The target is a DUF5615 domain-containing protein from the Terrabacteria group.

Target sequence: MPRYLLDANLSPKVGRYLSVQFGLDVRSLLAMGLGEIPDHEVLRLARSAGRVVITLDRDFVQPFSTGERFEQGVIYLDLPNSRRYIPDIQQILGAFFQDEAGTIDLEHALVILGEDRMEIYHS

Starting minibinder sequence: MSKKGELAAAKVKRYRAILAFQRGQFRAQYKALREAYKENPTPENKEAINRALSYRSGVYRRLMRKIRELQALA

Predicted complex (target, then binder):
């Protein structure tokens, strides 16, 4: 079962929701006091910890588009600002983990989620 | 719940069942394609993965759009 790292742009409440609702092993950068580290350090930390990154930051998609190797999975939430409140994020991630996550090799994929959108890219 | 809402809820249940069936088919196909690419990492085997993922994304979007529209009626 994959383990997860929440980027600092997501509330620790989202991590607790996923842990309670789905039994997932989720660590939050904000809860760890690491809210100010740059994206490349987030990826390095996730890789060393064997965790899939969950983020609102589109910059995590850039390694795929520049041809850089991607060694840890990423779940990117592509949402407009009006849809980035905690309940919105919990609803989208909840539906994903309930219905879809078990069919995907998350440790080796980029998953892009929106309201009606689930795109999967394998490296 | 109104009669209209009951009909919409029944259709949502049917579309979710279709989505679940498609999910199972995709899981088996995706696993086989990934293993084939691991054994023989050719451009053709990579493209087969990409086609399956693209097809899955399209099916998901269409079904979820219909479900969302029907849920607004229920």
């Amino acid at each position: 079962m994959p383990r997860y790292l929440l980027d600092a742009n997501l509330s620790p409440k989202v991590g607790r929701y996923l842990s309670v609702q789905f039994g997932l092993d989720v660590r939050s950068l904000l809860a760890m006091g690491l809210g100010e580290i740059p994206d490349h350090e987030v990826l390095r930390l996730a890789r060393s910890a064997g965790r899939v990154v969950i983020t609102l930051d589109r910059d995590f998609v850039q390694p795929f588009s520049t041809g850089e190797r991607f060694e840890q999975g990423v779940i990117y939430l592509d949402l407009p600002n009006s849809r980035r409140y905690i309940p919105d994020i919990q609803q989208i991630l909840g539906a994903f983990f309930q219905d879809e996550a078990g069919t995907i090799d998350l440790e080796h994929a980029l998953v892009i989620l929106g309201e009606d959108r689930m795109e999967i890219y394998h490296s | 719940m109104s009669k209209k809402g009951e009909l919409a809820a029944a259709k949502v249940k049917r579309y979710r069942a279709i989505l679940a069936f498609q999910r199972g088919q995709f899981r088996a196909q995706y696993k086989a394609l990934r293993e084939a690419y691991k054994e023989n990492p050719t451009p053709e085997n990579k493209e087969a993965i990409n086609r399956a993922l693209s097809y899955r994304s399209g099916v998901y979007r269409r079904l979820m759009r219909k479900i969302r529209e029907l849920q607004a009626l229920a």

Every structure and outcome here is a computational prediction, judged at the binding interface, and none is measured.

Is the binder's R23->Q variant worth pursuing? No, it is predicted to bind worse. In the starting design, R23 on the binder's first helix forms a salt bridge with target E100, hydrogen-bonds to the backbone of target D99, and rests against target D99 and T103. With glutamine, the binder cannot be placed reliably. The likely cost is the loss of a positive charge beside an acidic patch. The starting design remains the parent sequence, which changes only when a design improves on it.

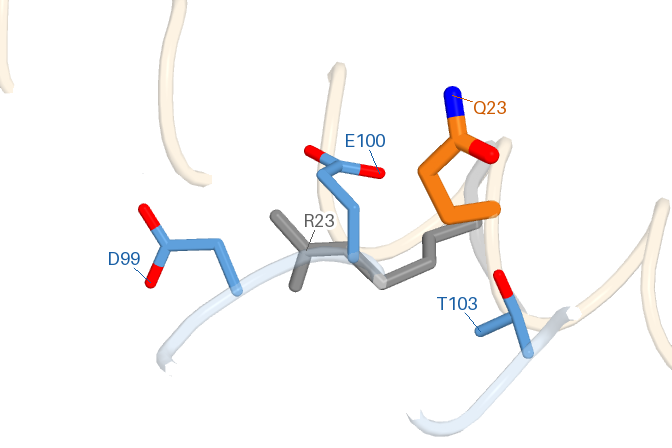
The R23->Q swap near target D99, E100 and T103, with the old side chain in gray, the new one in orange and target residues in blue. Throughout, dashed lines are the polar contacts of just the one model drawn; only those that persist from model to model count as bonds in the text.

Does Y30->S help or hurt? It hurts predicted binding badly. Binder Y30, further along the first helix, lays its ring against target H122. Serine keeps a hydroxyl but has neither the ring nor the reach, and the design has no dependable bound arrangement. This suggests that the position needs bulk to meet the target.

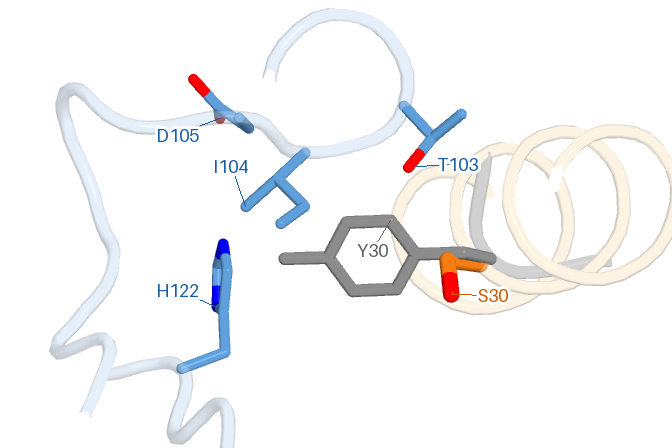
Y30->S, laid onto the parent's pose, with target T103, I104, D105 and H122.

Does R23->Y/Y30->M/R68->E raise binding? It doesn't; it lowers predicted binding sharply, and the binder's placement becomes uncertain. The swaps remove the arginine paired with target E100 and the ring against target H122. On the second helix, they also turn binder R68, the salt-bridge partner of target D116, into an acid that might repel it. Any of these could be costly, and their shares cannot be separated.

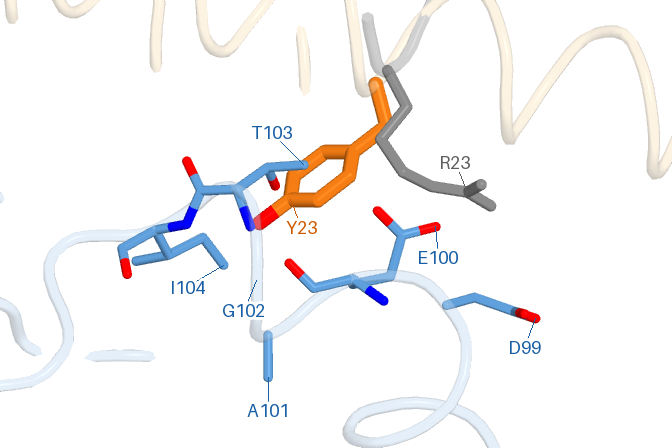
R23->Y, laid onto the parent's pose, with target residues D99 through I104.

How does the R56->Y variant bind compared with the parent sequence? It is predicted to bind much more tightly. Binder R56, on the second helix, forms a salt bridge with target E100. Tyrosine hydrogen-bonds to that glutamate instead, and packs against both it and target M118. Meanwhile binder R23 shifts its packing from target T103 to E100, and binder F26 meets T103. Tyrosine probably suits this spot because it serves a polar neighbour and a greasy one at once. This design becomes the parent sequence.

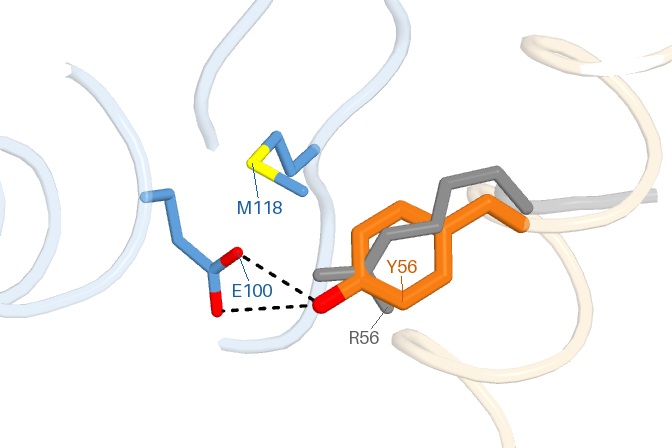
R56->Y with target E100 and M118.

Is R65->E worth pursuing for binding? No, the modelled binding is worse. Binder R65 lies on the second helix against target D116, and glutamate keeps that contact. Since the contact survives, charge is the likelier explanation: the swap puts one acid next to another.

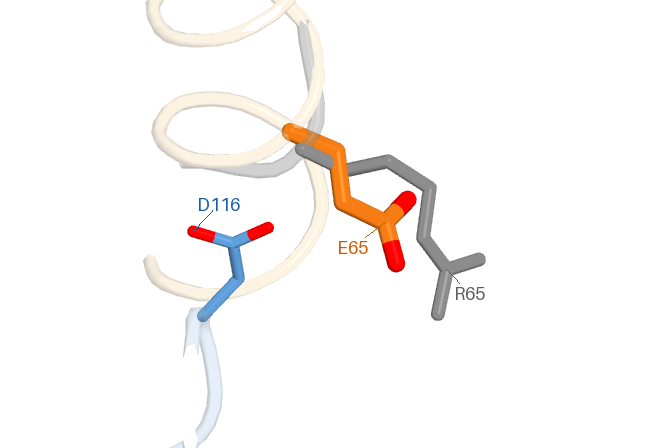
R65->E with target D116.

Does R23->K/F26->L/R34->Q, all on the first helix, help or hurt? It hurts a great deal in the prediction. Binder K23 keeps the backbone hydrogen bond to target D99 and the salt bridge to E100, but loses arginine's packing. Binder L26 still touches target T103, and Q34 offers target D105 a hydrogen bond in place of packing and a salt bridge. Elsewhere, binder Y30 lets go of target H122 and Y56 stops packing against E100, although binder S57 gains a hydrogen bond to the backbone of target I120. Mild-looking swaps seem to loosen the interface together, with no single one identifiable as the cause.

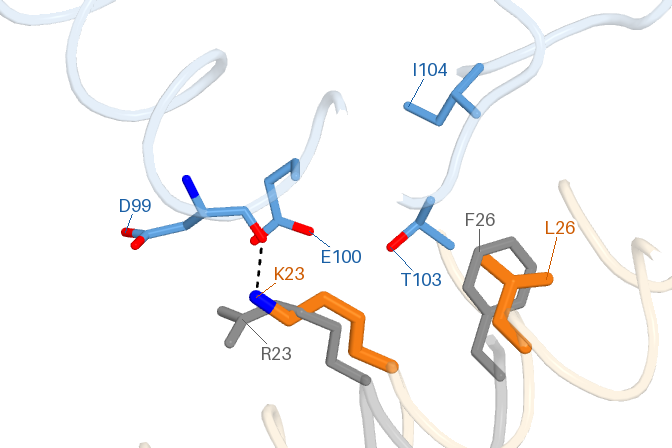
R23->K and F26->L with target D99, E100, T103 and I104.

Does S57->D strengthen binding? It doesn't; computed binding falls steeply. Binder S57, on the second helix, sits against a target strand, hydrogen-bonding to the backbone of M118 and touching E119. The aspartate design finds no convincing position on the target. Aspartate lacks serine's hydrogen-bond donor and would bring negative charge next to E119, either of which could explain the drop.

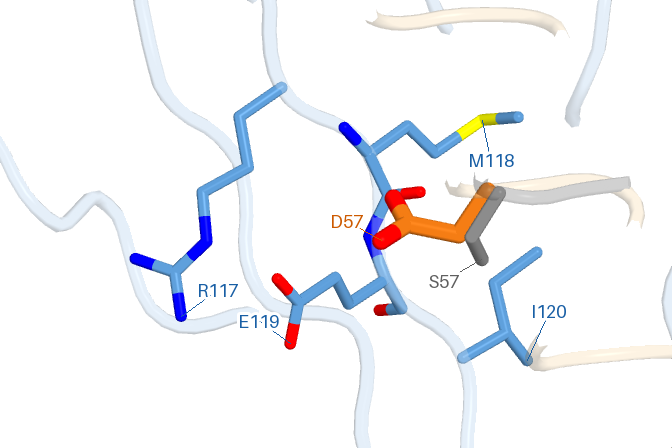
S57->D, laid onto the parent's pose, with target R117, M118, E119 and I120.

How does R23->K/R27->H/S57->V compare with the parent sequence? It is expected to bind far more weakly, and its contacts are too uncertain to read. In the parent, binder R23 holds target D99 and E100, R27 leans on target T103 from the first helix, and S57 bonds to the backbone of target M118. Valine has no hydroxyl for that bond, which makes it a plausible contributor, but the arginine swaps may matter too.

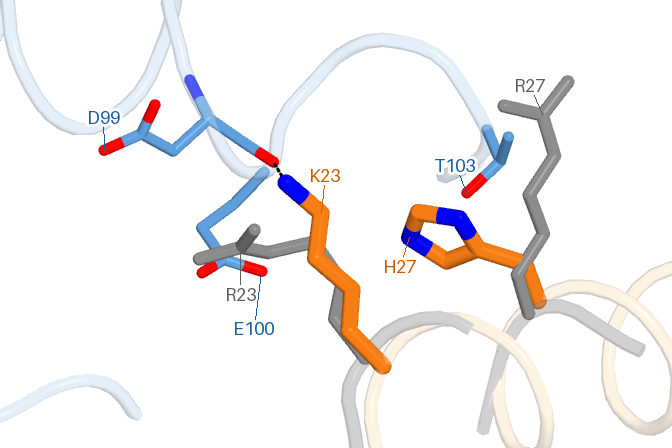
R23->K and R27->H with target D99, E100 and T103.

Is the I49->V variant worth pursuing? Yes, it is predicted to bind better. Binder I49, on the second helix, presses against target H122, whereas valine, one carbon smaller, only grazes it. Binder K38 gains a salt bridge with target D105, while binder F26 loses its packing with target T103, and binder Y30 and L53 lose theirs with H122. The smaller side chain may let the helices settle differently, but the contacts do not clearly explain the gain. V49 joins Y56 in the parent sequence.

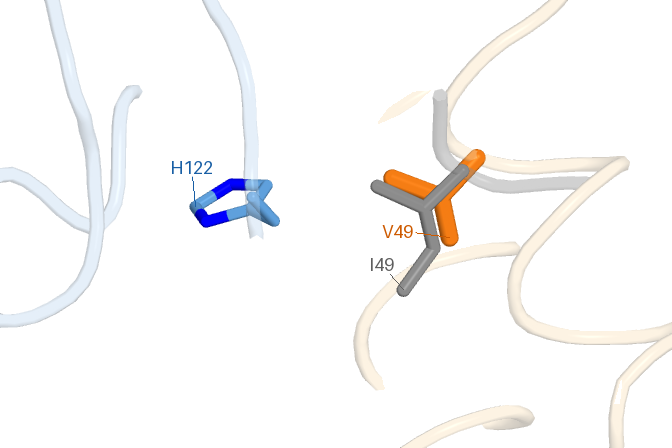
I49->V with target H122.

Does R34->V help or hurt? It hurts modelled binding. From the first helix, binder R34 reaches target loop residues D105 and H122 and forms a salt bridge with D105. Valine hardly reaches either. Binder Y30, V49 and N50 pick up packing with H122, while binder R65 loses its contact with target D116. A short side chain that branches close to the backbone probably leaves this patch poorly covered.

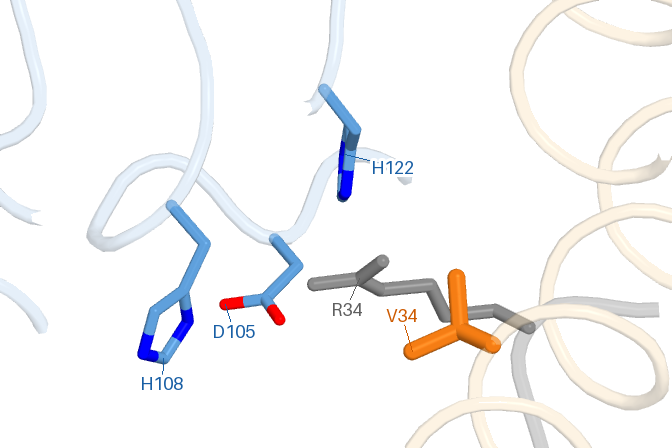
R34->V with target D105, H108 and H122.

Does R23->F/Y30->D/S57->R improve binding? It doesn't; predicted binding is far weaker, and no trustworthy complex emerges. In the current parent, binder Y30 packs against target T103 and I104 and hydrogen-bonds to target H122 and the backbone of D105. Aspartate would replace that ring with a short acid near another acid. Phenylalanine cannot reproduce R23's salt bridge to target E100, and arginine may be too large for the spot where S57 meets the target strand. Each is a reasonable suspect.

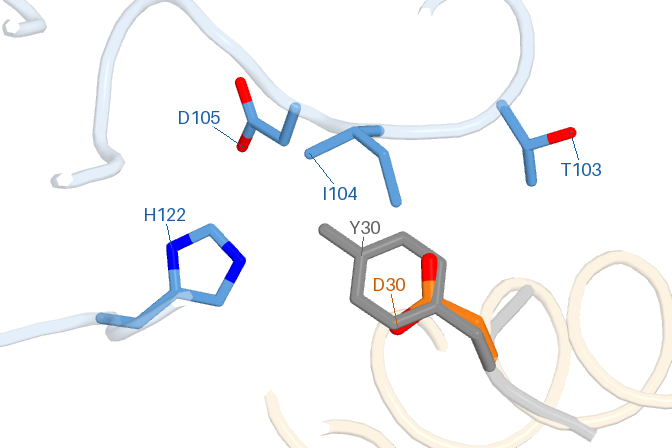
Y30->D, laid onto the parent's pose, with target T103, I104, D105 and H122.

How does the R27->K variant bind relative to the parent sequence? It is predicted to bind about as well. Binder R27 touches and hydrogen-bonds to target T103. Lysine still touches T103, but bonds to the backbone of target D99 and also meets E100, while binder R65 slips away from target D116. One long, positive side chain apparently stands in for another here. The parent keeps R27.

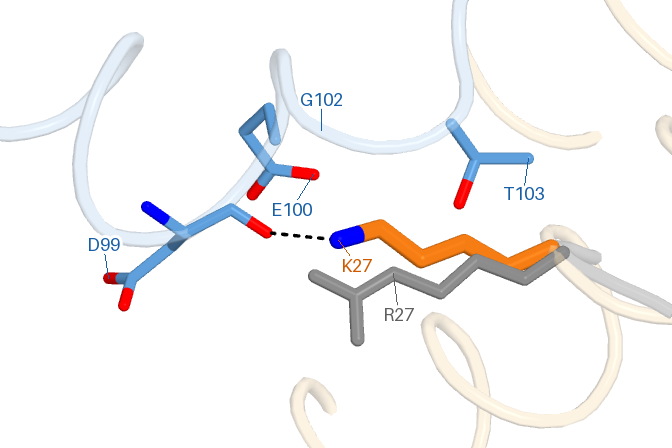
R27->K with target D99, E100, G102 and T103.

Is V12->I worth pursuing? Not for binding, which is essentially unchanged in the prediction. Position 12 lies on the binder's first helix, and neither valine nor isoleucine makes lasting contact with the target. The extra carbon presumably has nothing to offer the interface, and V12 stays.

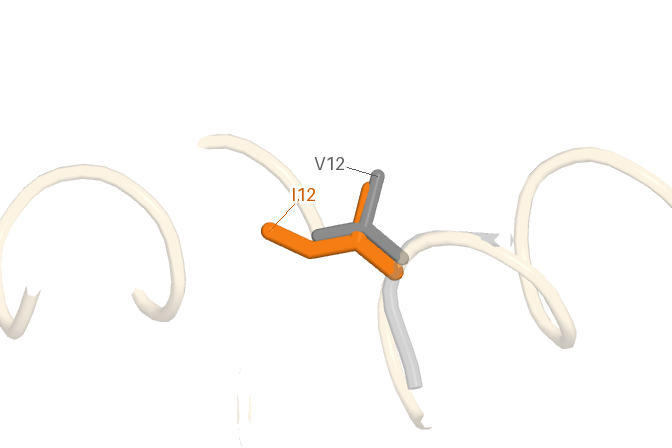
V12->I, with no target residue close enough to be drawn.

Does R23->H/F26->L/L53->Y help or hurt? It hurts computed binding severely, leaving the binder without a well-defined placement. In the parent, binder R23 pairs with target E100, F26 touches target I104, and L53 on the second helix rests on target I120. Histidine is shorter than arginine and mostly uncharged, leucine lacks phenylalanine's flat face, and tyrosine may crowd the strand at I120. This design cannot tell us which matters most.

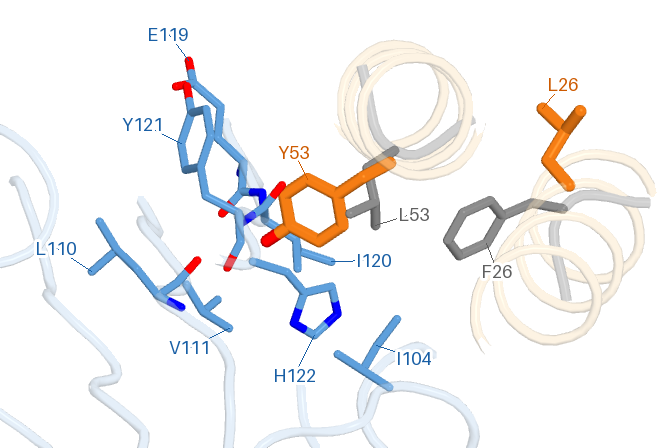
L53->Y and F26->L, laid onto the parent's pose, with target residues including I104, E119, I120, Y121 and H122.

Does L7->K/R14->K/L53->A raise binding? It does, according to the prediction. Binder positions 7 and 14, on the first helix, have no stable target contact before or after. Alanine at 53 still touches target I120, and now binder F26 packs against target I120 and T103 while Y30 packs against target D105. Binder K46 loses a hydrogen bond to the backbone of target S123. Trimming residue 53 may make room for the aromatic rings, though that swap is not tested alone. All three swaps pass into the parent sequence.

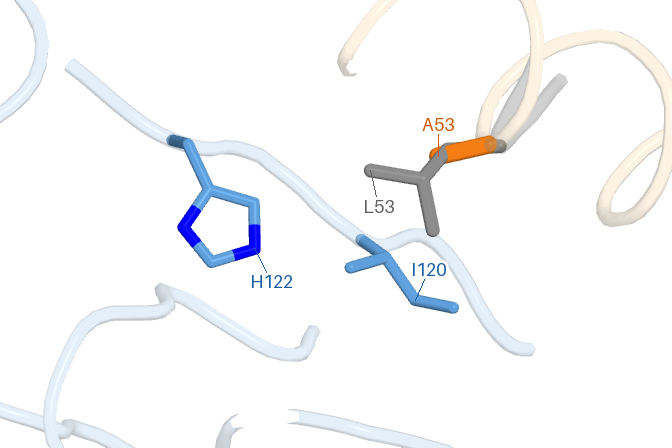
L53->A with target I120 and H122.

How does A53->G/R65->H/R68->S, all on the second helix, compare with this parent? It is predicted to bind much more weakly. Glycine all but loses alanine's contact with target I120 and may make the helix less stable. Binder residue 65 only brushes target D116 either way. Serine at 68 hydrogen-bonds to D116 but gives up arginine's salt bridge and its packing against target E115 and D116. Binder Y30 also stops packing against target D105. The contacts point toward positions 53 and 68 without isolating either.

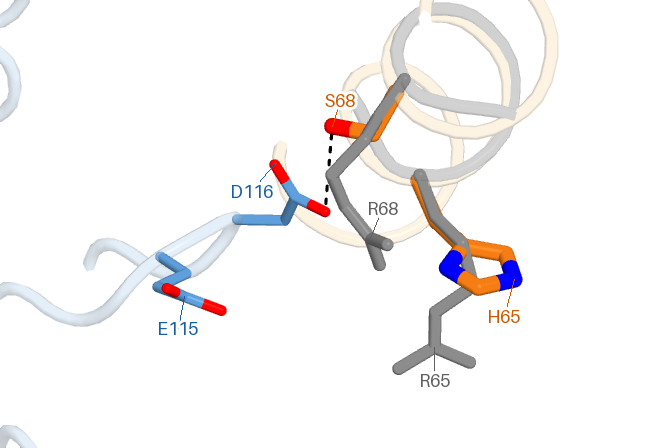
R68->S and R65->H with target E115 and D116.

Is the F26->Y variant worth pursuing? No, its modelled binding is far worse. Binder F26 lies against target T103 and I120, and tyrosine keeps only the T103 contact. Binder R27 also loses its hydrogen bond to T103, and R34 its packing with target H122. The added hydroxyl probably fits poorly beside the nonpolar I120, displacing the ring and disturbing its neighbours on the first helix.

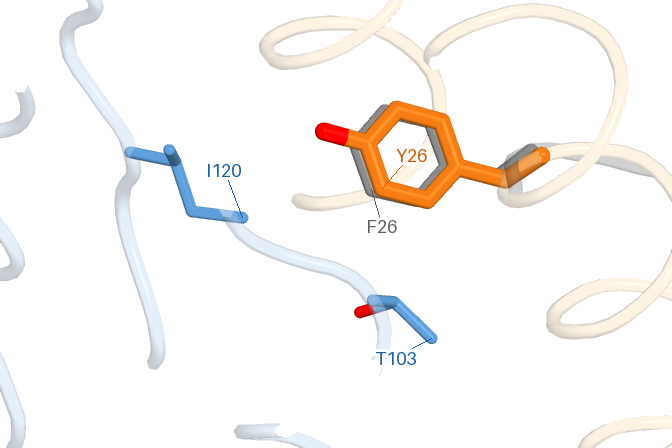
F26->Y with target T103 and I120.

Does R34->L help or hurt? Neither: predicted binding stays about level. Leucine gives up the salt bridge to target D105 but, unlike valine, still packs against both D105 and H122. Binder Y37 gains a hydrogen bond to the backbone of target S123, and R68 a salt bridge with target E115, while binder Y30 and N50 lose packing with D105 and H122 respectively. Reach may matter more than charge at position 34, although the new contacts could also be compensating. The parent keeps R34.

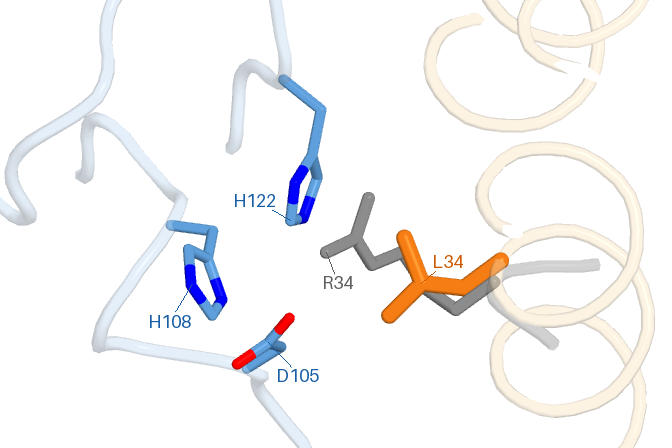
R34->L with target D105, H108 and H122.

The best design overall carries L7->K/R14->K/I49->V/L53->A/R56->Y. It is predicted to bind far better than the starting design, and its interface is modelled with confidence.

Final sequence: MSKKGEKAAAKVKKYRAILAFQRGQFRAQYKALREAYKENPTPENKEAVNRAASYYSGVYRRLMRKIRELQALA

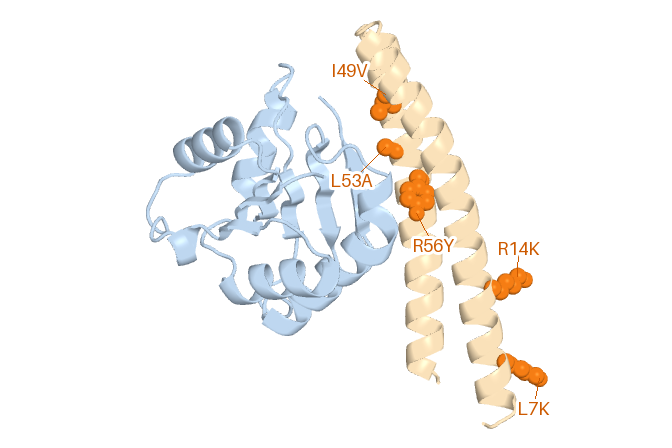
The whole final complex, with the target in pale blue, the binder in pale orange and side chains that differ from the start as orange spheres.

So what does this target want from a binder? The predictions favor two helices that bring positive charge to its acidic residues and fit closely along its strand. Binder R23 pairs with target E100, R34 and K38 with D105, R61 with E119, and R68 with D116. Charge is not needed everywhere, however. The largest gain comes from tyrosine at binder position 56, which engages both target E100 and M118, and position 34 accepts leucine. Position 27 takes either arginine or lysine.

For packing on the binder's first helix, the predictions favor phenylalanine at 26, against target T103 and I120, and tyrosine at 30, against target T103 through D105 and H122. On the second helix they favor small side chains: valine at 49, serine at 57 for its bond to the target backbone, and probably alanine at 53. Binder Y60 covers target E100 and D116 through M118, though no swap tests it.

The predictions argue against acids at binder positions 57 and 65, glutamine at 23, tyrosine at 26, serine at 30 and valine at 34. With less certainty, because the evidence comes from combined swaps, they also discourage giving up R68 or making position 53 as large as tyrosine or as small as glycine.